Substitutions in a minibinder against phosphoribosylglycinamide formyltransferase

The target was phosphoribosylglycinamide formyltransferase from Actinomycetota.

Target sequence: MAARVVLLASGSGSLAQAIIDAEELDIEIVALISDNPDAHALTRAKEANIQTFVIPMKNSRDEWNQGIIQTVVSLSADLVVSAGFMRILPADFVNRFPTINSHPALLPQFPGAHAVRDALAAGVLVTGTTVHWVDDGVDTGPIITQMEVPVLPGDDEATLHERIKKVERGLIVATIALILPTLERNV

Starting binder, 69 residues: QFLFNPARMLRIILKVIERYFPDDPEIALRIFLEFLRLLLKQAKKYYNYDEEYDEEEDDEDYRRRSYDR

In silico complex, binder last:
């Protein structure tokens, strides 16, 4: 029986698309959820016949937290993949649902929302991408997989980020394949 | 619920490596070795559970995340 996967995305959804396209994975993508009604990721999901939910941060944080928890509970998710999702998930969420995230740095280096900019500003010759379990903190959960990505002469944020994204797409698919046997659905 | 099937798991990881990392043997090897590490961990769980057979109990007792340590 295929693992039931929920995707979270706030923007373009290129990482979510790589997972949607991964026919080799024994998964069923049961929904894509965004906090942003304008996210292109929603269009990608609809084109793939994947149901979508939009849960914008318009009310209190507590209401938003309950809304996303209730939505994912209704979907019976075995795994949640944060694929370019910019909102912090509440402790109750990550304690209920195994959740992974892809971050465009070699964690613990350059955590937070500006990892690619920060790597360039630091002058490093090598950065990377990290897939990790999500806990209560920002980018602090246990690391599952990492890959190095070179910083090339003349890179700006856009060129470096595109190089990272290419590796990130392959790494997230490989990582999902690696962790599927460890997932639990039993009561 | 997610049956331990090492032959199928191997086929999946090899297809992912072929699709995304066909020209990078160092990355391919690292992913493959991590896969073997997880596979051996799961094999130990699979061959150590008690005589009372129940896939639901079996999976519940040996929930694994790659980084428990």
């Amino acid at each position: 029986m295929a693992a039931r996967v929920v995707l979270l995305a706030s923007g373009s959804g290129s990482l979510a698309q790589a997972i949607i396209d991964a026919e080799e994975l024994d998964i069923e993508i049961v929904a894509l959820i965004s906090d942003n009604p304008d996210a292109h990721a929603l269009t990608r999901a609809k084109e793939a016949n994947i149901q979508t939910f939009v849960i914008p941060m318009k009310n209190s944080r507590d209401e938003w937290n309950q809304g996303i928890i209730q939505t994912v509970v209704s979907l019976s998710a075995d795994l949640v993949v944060s694929a370019g999702f910019m909102r912090i998930l509440p402790a109750d969420f990550v304690n209920r649902f195994p959740t992974i995230n892809s971050h465009p740095a070699l964690l613990p280096q350059f955590p937070g929302a500006h990892a690619v900019r920060d790597a360039l500003a630091a002058g490093v010759l090598v950065t990377g991408t990290t897939v990790h379990w999500v806990d209560d903190g920002v980018d602090t959960g246990p690391i599952i997989t990492q890959m190095e990505v070179p910083v090339l002469p003349g890179d700006d944020e856009a060129t470096l980020h595109e190089r990272i994204k290419k590796v990130e797409r392959g790494l997230i698919v490989a990582t999902i394949a690696l962790i599927l046997p460890t997932l639990e659905r039993n009561v | 619920q997610f049956l331990f099937n090492p032959a199928r798991m191997l086929r999946i990881i090899l297809k992912v490596i072929e699709r995304y990392f066909p020209d990078d043997p160092e990355i391919a090897l690292r992913i493959f070795l991590e896969f073997l590490r997880l596979l051996l961990k799961q094999a130990k769980k699979y061959y150590n559970y008690d005589e009372e057979y129940d896939e639901e109990e079996d999976d519940e007792d040996y929930r694994r995340r790659s980084y428990d340590r």

All structures and binding effects described here were computed rather than measured.

Round 1. The starting binder served as the reference, meaning the best design so far, and received I12V/D59F/R64M. Its Ile12, in helix 1, lay against target Glu24, while Asp59 and Arg64 had no lasting contact with the target. If I had to sum up the predicted effect in a word, it'd be neutral, so the reference stayed. Val12 touched target Glu24, Leu25 and Ala177, binder Met9 lost target Pro181, and the other two positions remained unengaged. The gains and losses may have cancelled.

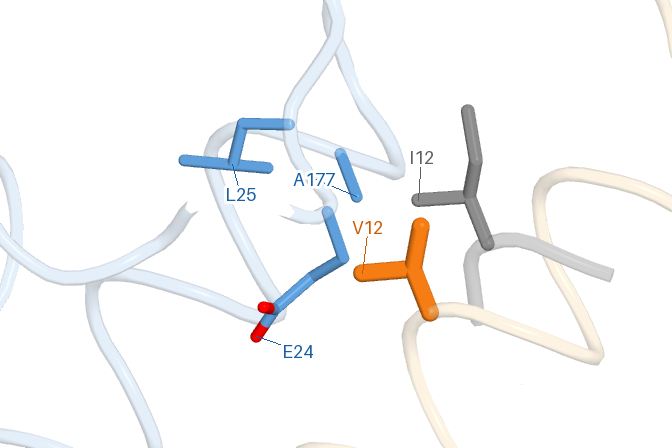
I12V beside target Glu24, Leu25 and Ala177, with the old side chain gray, the new one orange and target residues blue. Throughout, dashed lines are the polar contacts of just the one model drawn; the description keeps to bonds found in a majority of the models.

Round 2. E60S replaced a glutamate in a binder loop that had no regular partner on the target. The modelled complex held together about as tightly as the reference, and the substitution was dropped. Ser60 found no partner either, so this negative charge probably mattered little.

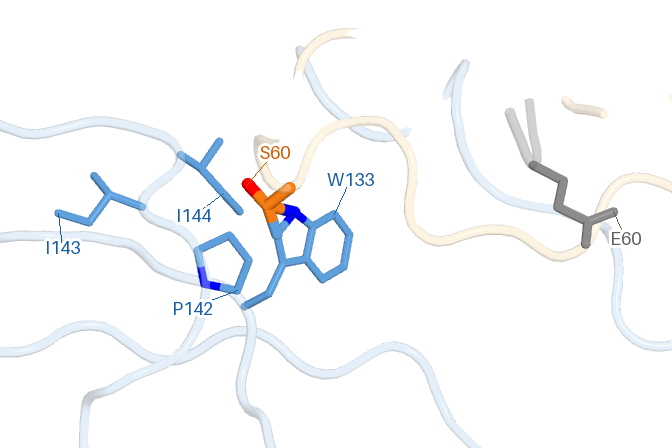
E60S with target Trp133, Pro142, Ile143 and Ile144, the old binder overlaid on the new pose.

Round 3. E55Q swapped an acid for an amide in binder helix 3, away from the interface. It appeared inconsequential for predicted binding and was not kept. Gln55 likewise stayed clear of the target, leaving little for the change in charge to act on.

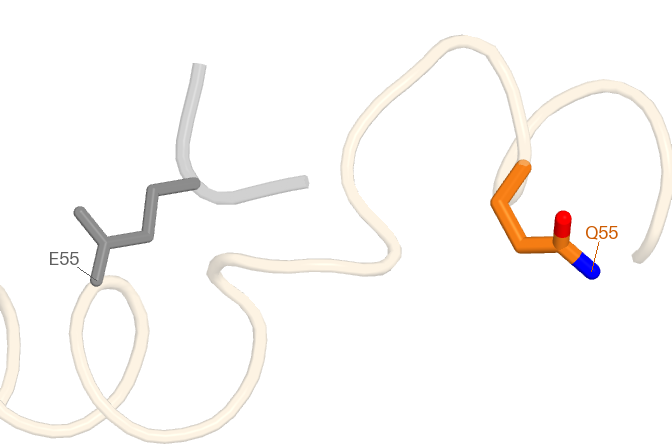
E55Q, with the old binder overlaid on the new pose and no target residue near enough to draw.

Round 4. F21L/E55R/R63Q changed Phe21, in the loop after binder helix 1, which rested on target Gly170, along with two residues outside the interface. The variant's predicted binding underperformed the reference, and it was discarded. It could not be placed reliably on the target. Glycine leaves an open patch on a helix that a flat ring can cover, so I suspect the loss of Phe21, although the three substitutions were not separated.

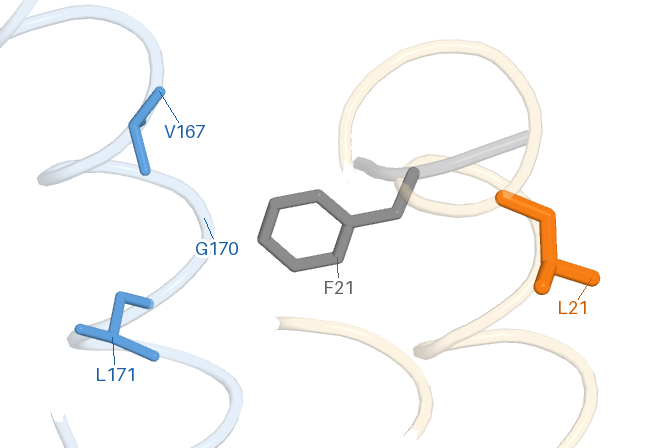
F21L near target Val167, Gly170 and Leu171, the variant overlaid on the earlier pose.

Round 5. E56Q neutralized another helix 3 glutamate that did not engage the target. Predicted binding strength seemed level with the reference, which was retained. Gln56 made no lasting contact, and although the binder repositioned and its Gln42 reached target Thr182, this brought no evident benefit.

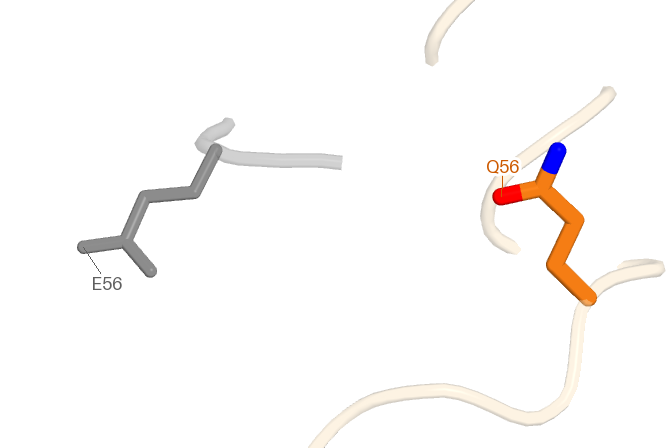
E56Q, with the old binder overlaid on the new pose and no target residue within drawing range.

Round 6. F21P put proline in place of the binder ring covering target Gly170. In a word, the prediction was worse, and Phe21 stayed. No dependable binding arrangement emerged. Proline offers much less surface than phenylalanine and restricts the backbone, either of which could have unsettled this loop.

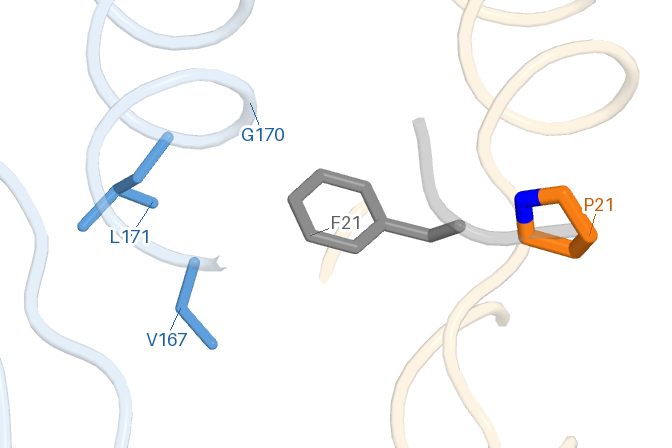
F21P near target Val167, Gly170 and Leu171, the variant superimposed on the earlier pose.

Round 7. F21E introduced a charge at that same binder position over target Gly170. The complex was predicted to be looser than the reference, so this was dropped too. Its geometry was again uncertain. A carboxylate is costly to bury on a nonpolar patch, but since leucine and proline had also accompanied losses, the missing ring was the simplest shared explanation.

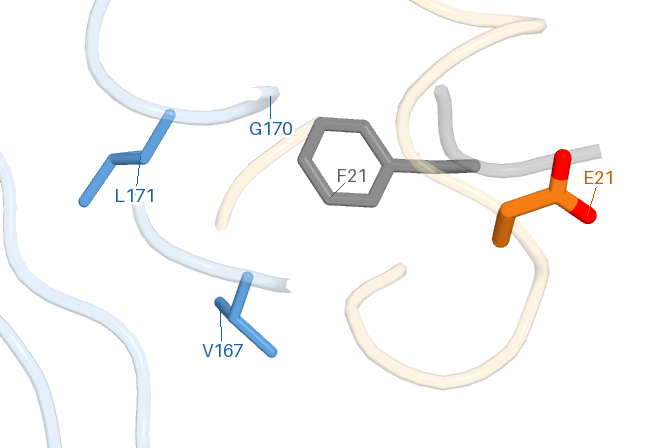
F21E and target Val167, Gly170 and Leu171, the variant superimposed on the earlier pose.

Round 8. S66T added a methyl group in binder helix 4, where serine had no persistent target contact. It appeared to make no real difference to computed binding and was not adopted. Thr66 also went without a partner, consistent with a tail that contributed little.

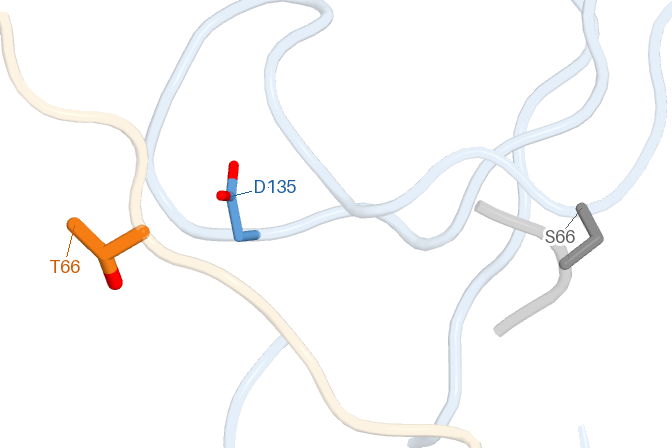
S66T with target Asp135, the old binder superimposed on the new pose.

Round 9. E34Y replaced a glutamate in binder helix 2 that only grazed target Ile144. The variant's predicted binding far outperformed the reference, and it became the new reference. Tyr34 lay against target Thr145 and Met147 and hydrogen-bonded to the backbone of Gln146. Tyrosine probably suited this strand because it combines a broad ring for packing with a hydroxyl for exposed backbone groups. The binder also settled differently: its Ile12 gained target Leu25, while its Ile13, Phe21 and Phe35 lost target Ala174, Gly170 and Leu178, respectively.

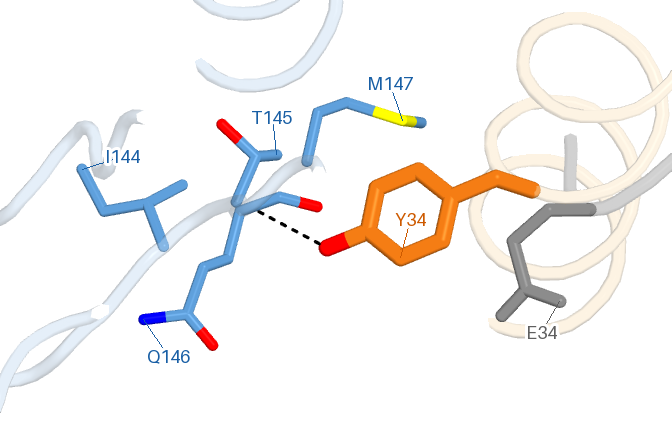
E34Y beside target Ile144, Thr145, Gln146 and Met147, the old binder overlaid on the new pose.

Round 10. Q42Y altered a glutamine farther along binder helix 2 that hydrogen-bonded to the backbone of target Leu178. Predicted binding strength seemed far lower than for the reference, so Gln42 stayed. The variant had no reliable placement. A slim, flexible amide can reach a backbone group where a rigid ring may not fit, so tyrosine likely broke the bond, crowded the site, or both.

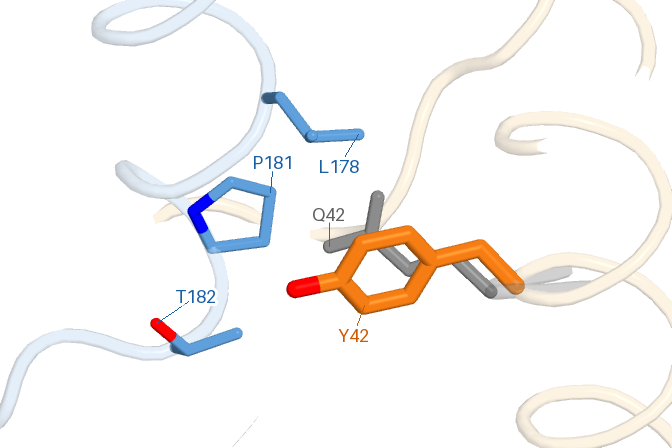
Q42Y with target Leu178, Pro181 and Thr182.

Round 11. F35V shrank a helix 2 residue of the binder that nestled against target Thr145, Leu171 and Ala174. The predicted effect could be summed up as much worse, and it was rejected. No trustworthy complex emerged. Phenylalanine had spanned the target's strand and neighboring helix, and valine was presumably too short to fill that space. Its lower helix propensity may have added to the cost.

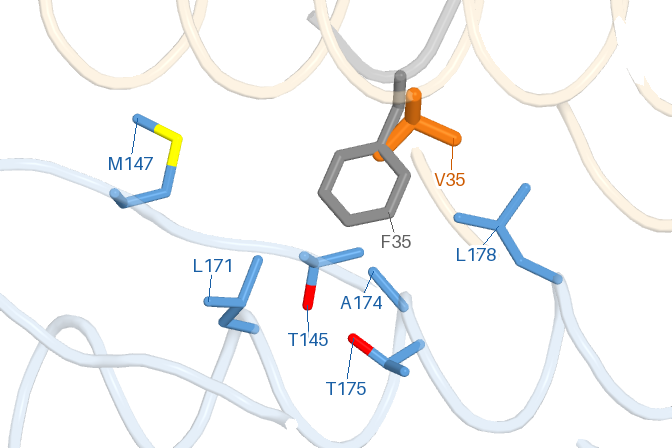
F35V among target Thr145, Met147, Leu171, Ala174, Thr175 and Leu178.

Round 12. K15H changed a lysine in binder helix 1 that lay alongside target Glu24. The modelled complex bound less tightly than the reference, and Lys15 was kept. His15 still touched Glu24, so the contacts alone did not explain the drop. Histidine is mostly uncharged at neutral pH, and may have given up a general attraction to this acidic loop.

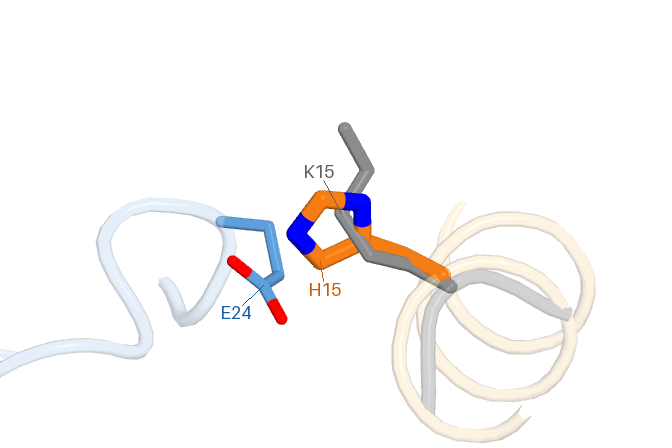
K15H next to target Glu24.

Round 13. F4S removed a ring in the binder's N-terminal loop that sat on target Pro181. It appeared detrimental to predicted binding and was not carried forward. Ser4 did not engage the target, the binder moved, and its Phe2 lost target Ala3, Asp78 and Leu183. New contacts from binder Met9, Ile13 and Tyr20 to target Ala177, Ala174 and Ala18, respectively, did not compensate. Aromatic rings stack well on proline, and this one probably helped hold Phe2 in place.

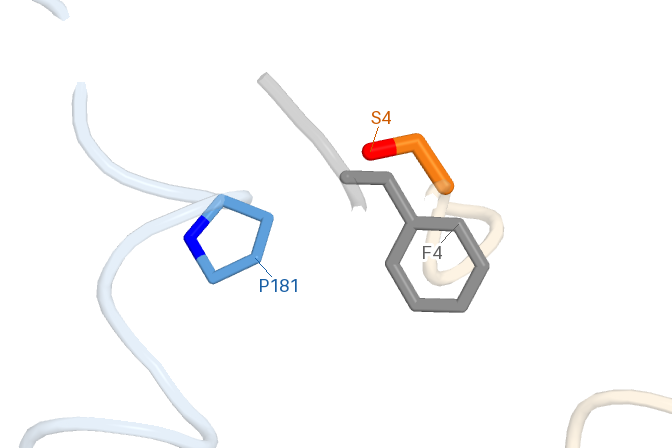
F4S next to target Pro181.

Round 14. I31V trimmed one carbon from a binder helix 2 residue touching target Met147. The variant's computed binding outperformed the reference, so it took over, carrying E34Y and I31V. Val31 still touched Met147, and the contacts offered no clear explanation. The smaller side chain may simply have fitted more comfortably near binder Tyr34.

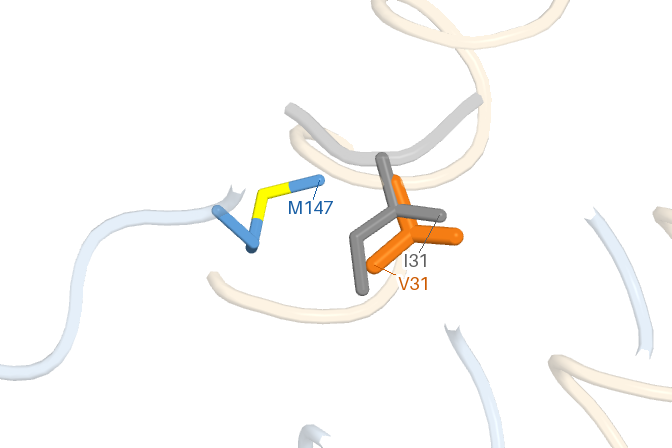
I31V against target Met147.

Round 15. Q1K/F21L/R63V changed binder Gln1, which brushed target Leu183 and Glu184, Phe21, which by now covered target Val167 and Gly170, and the unengaged Arg63. Predicted binding strength seemed far below the reference, and the set was discarded. Lys1 lay against target Glu184, Leu21 touched target Met147 and Val167 but not Gly170, and Val63 stayed free. The salt bridge to target Glu24 passed from binder Arg19 to Lys15. Binder Phe35 traded target Thr145 for Met147, and Met9 gained target Ala177. Blame could not be assigned to one substitution, though every variant lacking Phe21 had fared poorly.

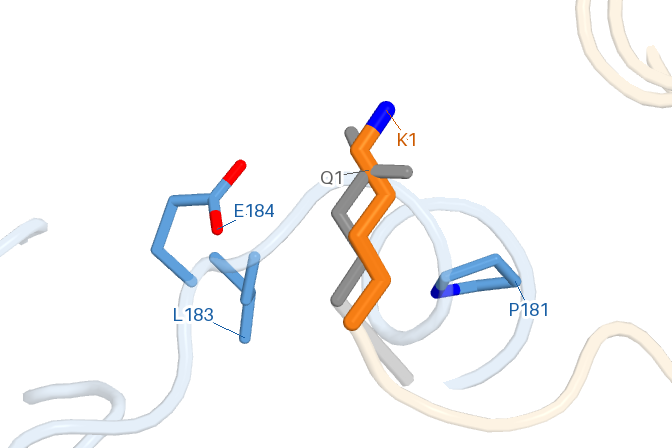
Q1K with target Pro181, Leu183 and Glu184.

Round 16. V16I enlarged a binder helix 1 residue that rested on target Gly170 and Val173. In a word, the computed result was worse, and the reference stood. Ile16 touched target Glu24, Val173 and Ala174, and in an altered pose binder Tyr20 gained target Val173 and Phe35 gained target Leu178. However, binder Arg8 lost its salt bridge to target Asp26 and its hydrogen bond to the Glu24 backbone. The extra bulk may have nudged helix 1 aside without enough gain in return.

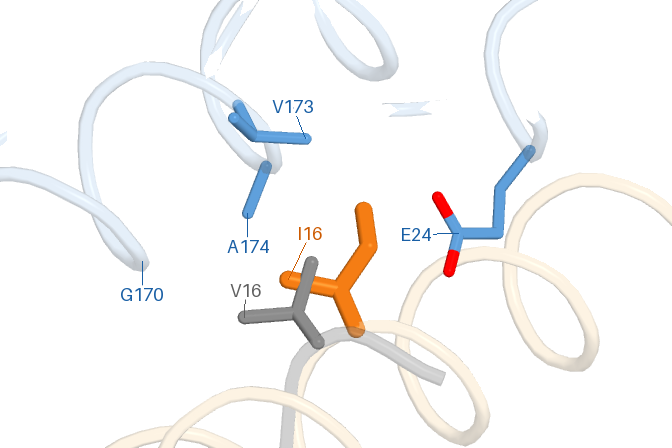
V16I with target Glu24, Gly170, Val173 and Ala174.

Round 17. N5E/V16I/I27F combined that same substitution over target Gly170 and Val173 with changes at binder Asn5, in the N-terminal loop, and Ile27, in helix 2, neither then in lasting contact with the target. The complex was predicted to bind more tightly than the reference, and all three were adopted. Phe27 reached target Met147 and Val167, Ile16 touched target Val173 and Ala174, and Glu5 stayed free. Binder Phe2 gained target Pro181 and Phe35 gained target Leu178, while Arg8 lost the same polar contacts as before. Since V16I alone had hurt, its companions apparently changed the balance. The new nonpolar packing made Phe27 the likelier contributor, but it was never tested alone.

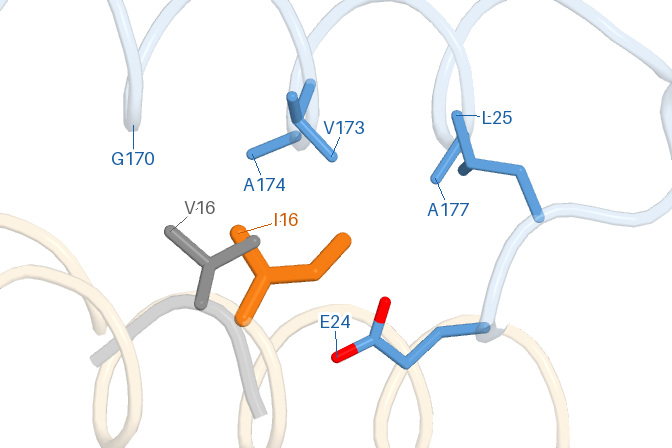
V16I with target Glu24, Leu25, Gly170, Val173, Ala174 and Ala177.

Round 18. Y34T replaced the binder tyrosine that touched target Thr145 and Met147 and bonded to the Gln146 backbone. It appeared severely detrimental to predicted binding, and Tyr34 stayed. Thr34 kept only Met147. As the binder moved, its Ile16 gained target Gly170, but Phe21 lost that residue and Phe2 lost target Pro181. Threonine has a hydroxyl too, but apparently lacked the reach and surface to stand in for tyrosine.

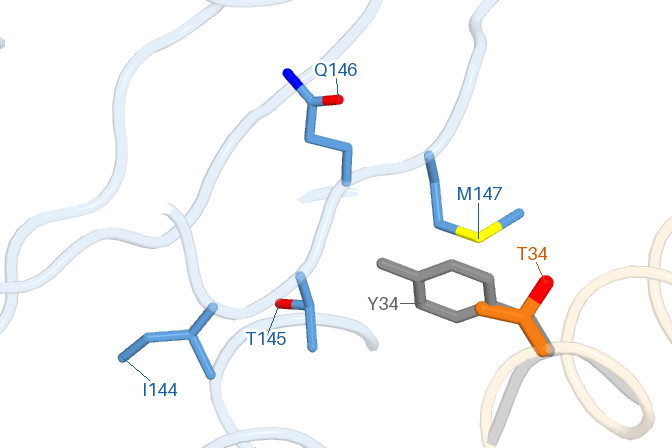
Y34T beside target Ile144, Thr145, Gln146 and Met147.

The best design came from round 17 and carried N5E/V16I/I27F/I31V/E34Y. It was predicted to bind far better than the starting binder, with a confidently modelled interface.

Final sequence: QFLFEPARMLRIILKIIERYFPDDPEFALRVFLYFLRLLLKQAKKYYNYDEEYDEEEDDEDYRRRSYDR

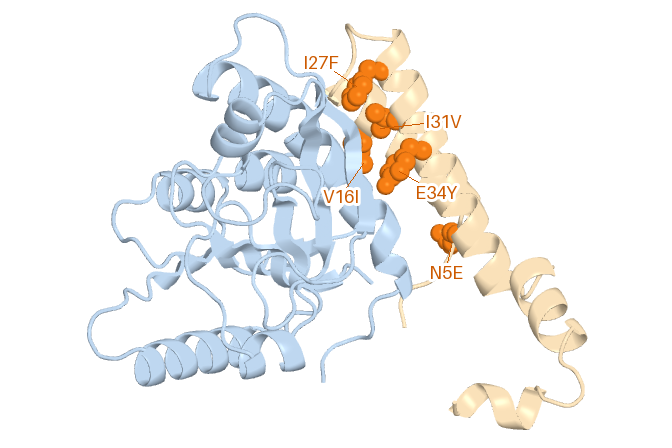
The final complex, with the target pale blue, the binder pale orange and side chains differing from the start as orange spheres.

For this target, the predictions favored aromatic and aliphatic coverage of the strand at Thr145 to Met147 and the adjacent helix from Val167 to Leu178. On the binder, the clearest preferences were tyrosine at 34, for packing and a backbone hydrogen bond, and phenylalanine at 35, bridging strand and helix. Phenylalanine was also favored at 21, over target Gly170, and at 4, on target Pro181. Compact valine suited position 31, while Phe27 and Ile16 were supported only in combination with Glu5. Binder Phe2, Met9, Tyr20 and Leu38 added contacts but were never varied.

At the edges, the predictions favored binder Gln42 bonding to the target Leu178 backbone and Lys15 beside target Glu24, which also formed a salt bridge with binder Arg19. They argued against shrinking the interface aromatics, putting proline or an acid at 21, placing a bulky ring at 42, or enlarging position 16 alone. Single substitutions in the binder's charged tail made little predicted difference.